Minibinder design against a hydrogenase maturation protease

The target is a hydrogenase maturation protease from Actinomycetes, or possibly one domain of it. Its binding site consists mostly of loops.

Target sequence: MKILVAGVGNVFLSDDGFGVAVVKRLADADLPDDVTVADFGIRGIHLAYELTGGAYDSVILVDAVSRHSPPGTLYVLKPLTSGCAASFVDAHDMTPEMVLALAGTLGGETGRVLLVGCEPADISPGMELSAPVAEAVDAAAELVLELIDQQIATALAPASHEEEPAW

Starting binder, 87 residues: SNFDEELKLLRRNFIRFHRDGGKLYPFVFKPAPQLGDAFIAILQVYKQNGFNYDEELARKVLKYYGLSDKQIDRIVKVLKEAVAEVQ

Structure prediction before any mutation:
Amino acid sequence: MKILVAGVGNVFLSDDGFGVAVVKRLADADLPDDVTVADFGIRGIHLAYELTGGAYDSVILVDAVSRHSPPGTLYVLKPLTSGCAASFVDAHDMTPEMVLALAGTLGGETGRVLLVGCEPADISPGMELSAPVAEAVDAAAELVLELIDQQIATALAPASHEEEPAW
Amino acid sequence: SNFDEELKLLRRNFIRFHRDGGKLYPFVFKPAPQLGDAFIAILQVYKQNGFNYDEELARKVLKYYGLSDKQIDRIVKVLKEAVAEVQ
Repeated sequence: MKILVAGVGNVFLSDDGFGVAVVKRLADADLPDDVTVADFGIRGIHLAYELTGGAYDSVILVDAVSRHSPPGTLYVLKPLTSGCAASFVDAHDMTPEMVLALAGTLGGETGRVLLVGCEPADISPGMELSAPVAEAVDAAAELVLELIDQQIATALAPASHEEEPAW
Repeated sequence: SNFDEELKLLRRNFIRFHRDGGKLYPFVFKPAPQLGDAFIAILQVYKQNGFNYDEELARKVLKYYGLSDKQIDRIVKVLKEAVAEVQ
């Protein structure tokens, strides 16, 4: 089971550096050999190409996400990958959904993708996380570790019964 | 040199980014991938700042991505020239 944990965002836009902060925190953790933790920063196109390489069975993206909750709120989301077409790329507006759409256009598979998001307070130019977002970094890192364990457990489960009912 | 060619691309892409209203097309920086990362971060800050260039912040971005002081001085000179061309 090969898992990519990708931190994304611009560390010079305050809370938009959340994903990078989380993966830096995870760099100090003991991780299974099949888990890659990487800082992709603002490199959405490079991340899309990385996803098309077929090297990973599962991907966890870590990024700032506004869903109009209180700042520092953590989310676990499944980004939508079907029905999107990337006709051109605006690299600084490249959302996780657009990265996945580009990877699909390049012929990659984008299944088993989770997004760990954090509600930002401030995305103006600056290098510091706001207090509520900074306080969420450790909890986000633990959440990512829990998701890694769940992905590994699911891969080891017998596929012989009831993986899911037909509807 | 390869760095001189990268500076020409950087200037061209900055001017294009401004004139296209903050759109960035795919490009490759083969000899110095950290320059490509720093440049995209600088463009994002530039757009978020209302298309106002902040040289001191650009220097911080370049240093964060590991550019040397000599490289930073040359890059910032090129960015200043590009800004002057689009103002």

The site includes the target's Asn10 to Leu13, Ile42 and Arg43, Val89 to Asp93, and Ile123 to Met127. The binder faces it mainly with its second and third helices. All structures and binding changes here come from computation, not observation. Each mutant is built on and compared with the reference, the best design so far.

The predicted effect on binding of phenylalanine 17 to tyrosine with aspartate 37 to histidine is essentially null. His37 stays against the target's Arg43 but loses the aspartate's salt bridge, while Tyr17 only grazes the target's His92. The salt bridge may therefore be dispensable. The starting design remains the reference.

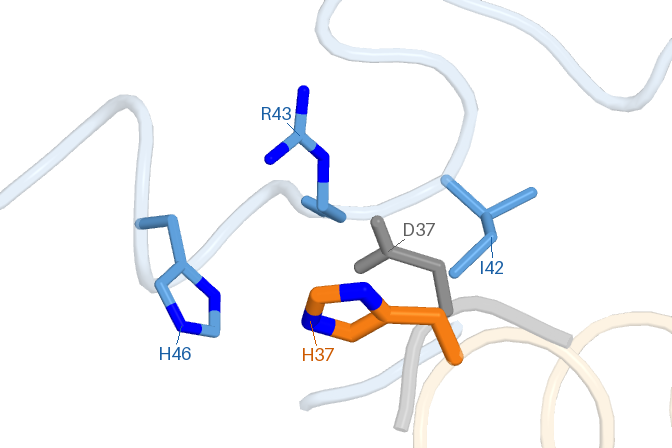
Aspartate 37 to histidine near the target's Ile42, Arg43 and His46, with the old side chain gray, the new one orange and target residues blue. Each close-up shows one of several predicted models, with close polar atoms joined by dashes; the text counts only contacts that most of the models share.

Carrying tyrosine 25 to alanine and valine 61 to threonine, the binder is predicted to bind like the reference. Position 25 brushes the target's Val89 either way. Threonine, close to valine in shape, still rests on the target's Phe12, and the binder's Leu57 gains contact with Met127. Neither replacement is kept.

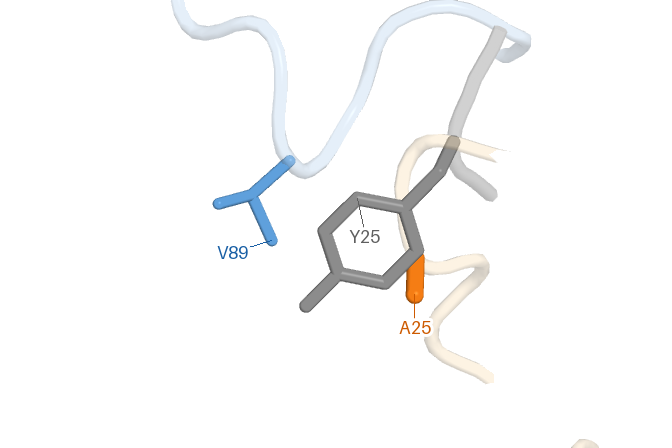
Tyrosine 25 to alanine beside the target's Val89.

For this binder, asparagine 2 to proline with proline 31 to tyrosine is predicted to help binding. Neither position holds a steady target contact before or after, so contacts do not explain the gain. Proline often suits the start of a helix, which could matter at position 2. This mutant becomes the reference.

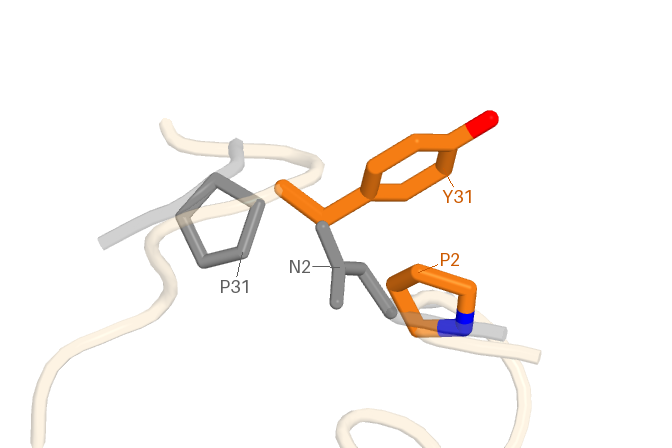
Asparagine 2 to proline and proline 31 to tyrosine, with the old binder laid onto the new pose and no target residue close enough to draw.

Against the target, the mutant with alanine 41 to glutamate and tyrosine 65 to glycine is computed to perform worse than the reference. It cannot be placed reliably on the site. In the reference, Ala41 makes a backbone hydrogen bond to the target's Asn10, and Tyr65 lightly touches Phe12 and Ile42. A charged side chain may not fit at 41, or glycine may loosen the third helix. Both are dropped.

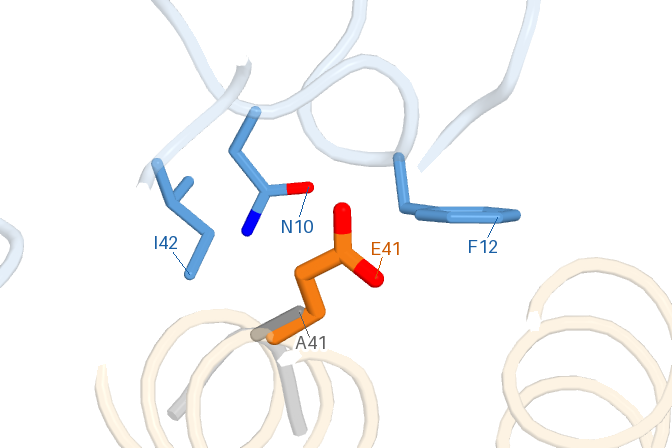
Alanine 41 to glutamate among the target's Asn10, Phe12 and Ile42.

The mutant with alanine 41 to leucine and leucine 57 to valine behaves in the model as a severely compromised binder. Again no dependable pose emerges. Leucine adds bulk where Ala41 approaches the target's Asn10, and valine shortens a side chain that lay against its Pro125. Either could be responsible, and the reference stands.

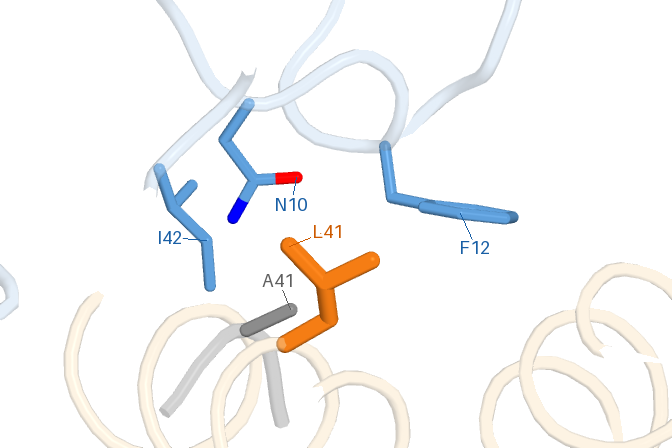
Alanine 41 to leucine among the target's Asn10, Phe12 and Ile42.

The predicted effect on binding of valine 61 to alanine is favorable. Ala61 still meets the target's Phe12, while the binder's Leu57 gains Met127 and its Asp37 loses Ile42. Alanine favors helices and may let the third helix settle closer around the aromatic ring. The Met127 contact also appeared in the neutral Thr61 mutant, so it is probably not the whole explanation. Ala61 enters the reference.

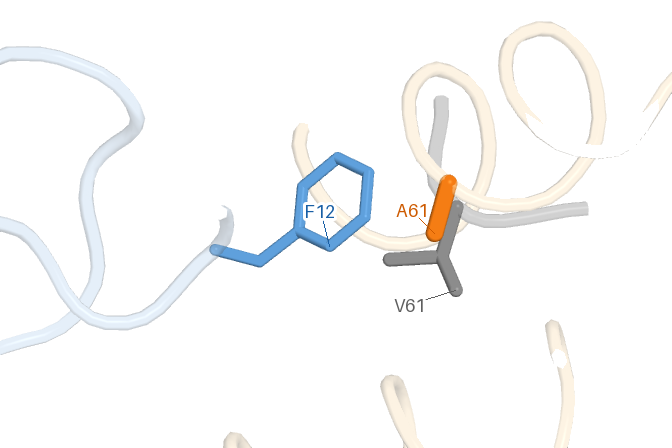
Valine 61 to alanine against the target's Phe12.

Carrying alanine 41 to glutamine and glutamine 44 to asparagine, the binder is predicted to bind far worse than the reference. Its placement becomes uncertain. Both original residues hydrogen bond to the target's Asn10, so a larger residue at 41 and a shorter reach at 44 plausibly disturb the same anchor. The pair is discarded.

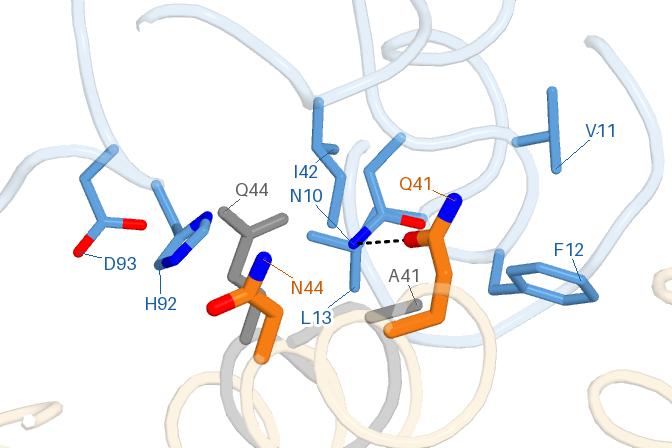
Alanine 41 to glutamine and glutamine 44 to asparagine, with target residues including Asn10, Phe12, Ile42 and His92.

For this binder, phenylalanine 3 to leucine with glutamate 6 to aspartate is modelled as binding-neutral. Both replacements are conservative and lie in the first helix, without lasting target contact. The binder's Asp37 regains the target's Ile42 to no evident benefit, and the reference is unchanged.

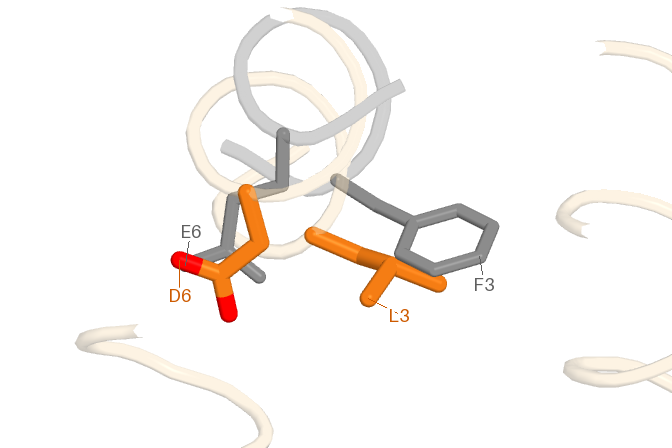
Phenylalanine 3 to leucine and glutamate 6 to aspartate, with no target residue near enough to show.

Against the target, the mutant with isoleucine 40 to threonine and alanine 61 to proline is expected to perform worse than the reference. Thr40 keeps the target's Ile42 but loses His92, and Pro61 still touches Phe12. The binder's Tyr25, Pro26 and Lys60 pick up Val89, Phe88 and Phe12 respectively, but the Ala41 hydrogen bond to Asn10 and the Leu57 contact with Met127 disappear. Proline inside the third helix may distort it and shift the pose. The mutant is set aside.

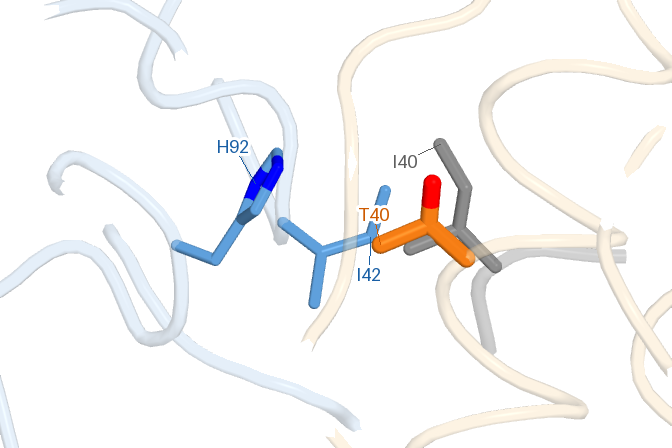
Isoleucine 40 to threonine beside the target's Ile42 and His92.

The tyrosine 46 to phenylalanine mutant behaves in the model as a binder equivalent to the reference. Position 46 has no steady target contact with or without its hydroxyl. A new contact between the binder's Pro26 and the target's Phe88 brings no clear advantage, so Tyr46 stays.

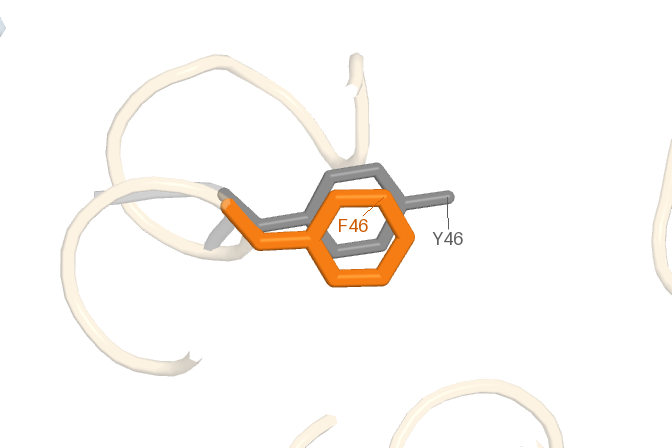
Tyrosine 46 to phenylalanine, with no target residue within drawing range.

The predicted effect on binding of aspartate 4 to glutamate with tyrosine 53 to phenylalanine is favorable. Neither position engages the target in either form. Glutamate suits helices better than aspartate, so an effect on the binder's own fold is possible, but contacts offer no explanation. Both replacements are carried forward.

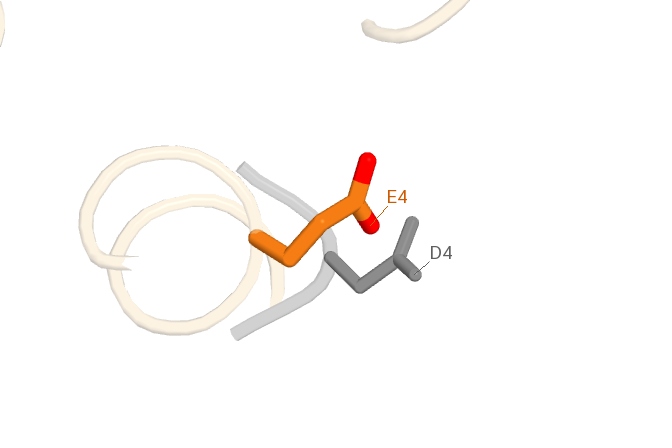
Aspartate 4 to glutamate, with no target residue close enough to appear.

Carrying alanine 41 to leucine alone, the binder is predicted to bind far worse than the reference. The pose that held the Ala41 backbone against the target's Asn10 is no longer found with confidence. This isolates position 41 and, in line with the glutamate and glutamine mutants, suggests there is little room beyond a methyl group. Ala41 is retained.

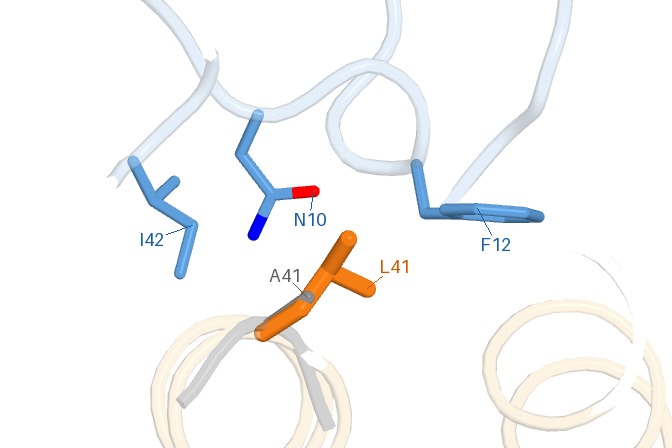
Alanine 41 to leucine as a single replacement, near the target's Asn10, Phe12 and Ile42.

For this binder, phenylalanine 39 to leucine with isoleucine 40 to threonine is predicted to help binding. Position 39 makes no steady target contact either way. Ile40 touches only the target's Ile42 in this reference, whereas Thr40 also reaches His92, and its smaller, partly polar side chain may suit that mixed surface. Credit cannot be divided between the two, but the result points toward Pro61 as the cause of the earlier loss with Thr40. This mutant is the new reference.

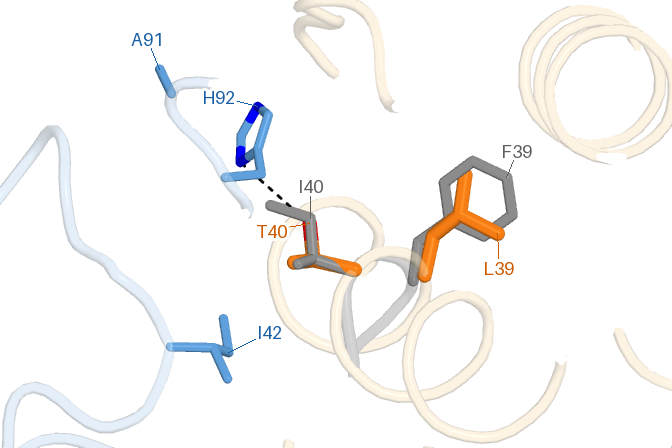
Isoleucine 40 to threonine and phenylalanine 39 to leucine, with the target's Ile42, Ala91 and His92.

Against the target, the mutant with glutamate 5 to aspartate and leucine 10 to isoleucine is computed to perform worse than the reference. Neither first-helix position contacts the target steadily, yet the binder's Gln48 loses Ile123 and its Leu57 loses Phe12. Both new residues favor helices less than the old ones, so the effect may travel through the fold. Neither is adopted.

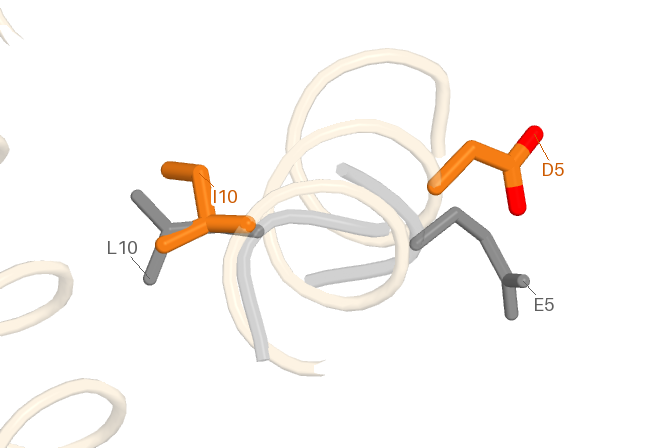
Glutamate 5 to aspartate and leucine 10 to isoleucine, with no target residue near enough to draw.

The mutant with glutamate 5 to aspartate and isoleucine 15 to lysine behaves in the model much like the reference. Both positions stay off the interface, while the binder's Ala41 gains the target's Phe12 and its Thr40 loses His92. Asp5 seems tolerated here, making Ile10 the likelier cause of the previous loss. The reference is kept.

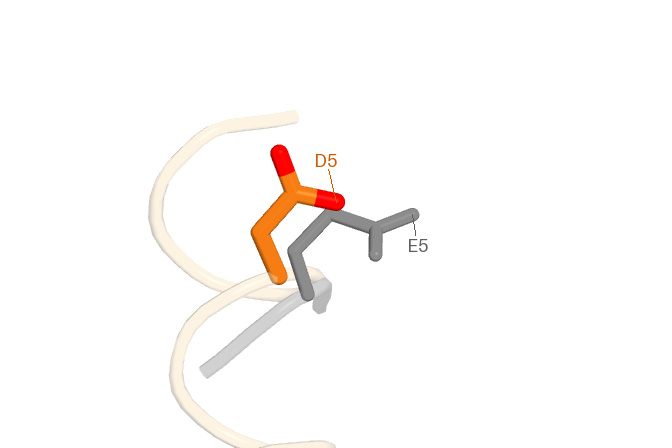
Glutamate 5 to aspartate, with no target residue close enough to show.

The best design overall is the mutant that introduced Leu39 and Thr40, which also carries Pro2, Glu4, Tyr31, Phe53 and Ala61. It is predicted to bind far better than the start, with a confidently modelled interface.

Final binder: SPFEEELKLLRRNFIRFHRDGGKLYPFVFKYAPQLGDALTAILQVYKQNGFNFDEELARKALKYYGLSDKQIDRIVKVLKEAVAEVQ

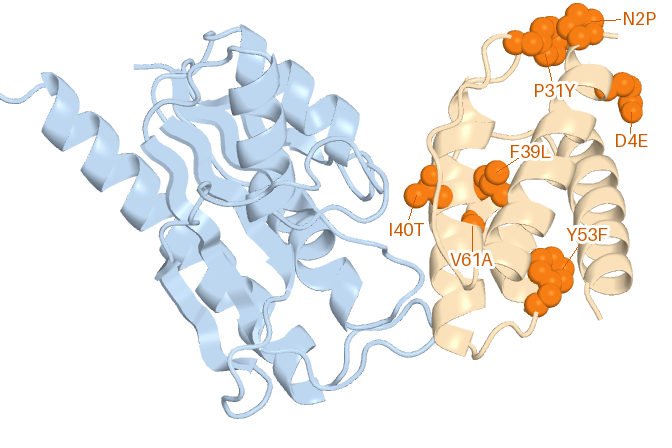
The final complex, with the target pale blue, the binder pale orange and side chains that differ from the start as orange spheres.

For this target, the predictions favor a close approach to Asn10, with a small alanine at binder position 41 and a hydrogen-bonding glutamine at 44, which also reaches the backbone of the target's His92. They favor nonpolar cover for the target's Phe12, supplied by Val45, Leu57, Tyr64 and a compact Ala61. Val45 and Leu57 extend that cover to Pro125, while the binder's Gln48, Asn49 and Lys60 lie against Ile123, Pro125 and Met127 respectively. Toward the target's His92, the favored design places Thr40, Leu24 and Phe27, with Lys23 forming a salt bridge to Asp90, though none of these is tested alone. A salt bridge to the target's Arg43 appears optional. The predictions argue most strongly against a larger side chain at 41, and more tentatively against proline at 61 and isoleucine at 10.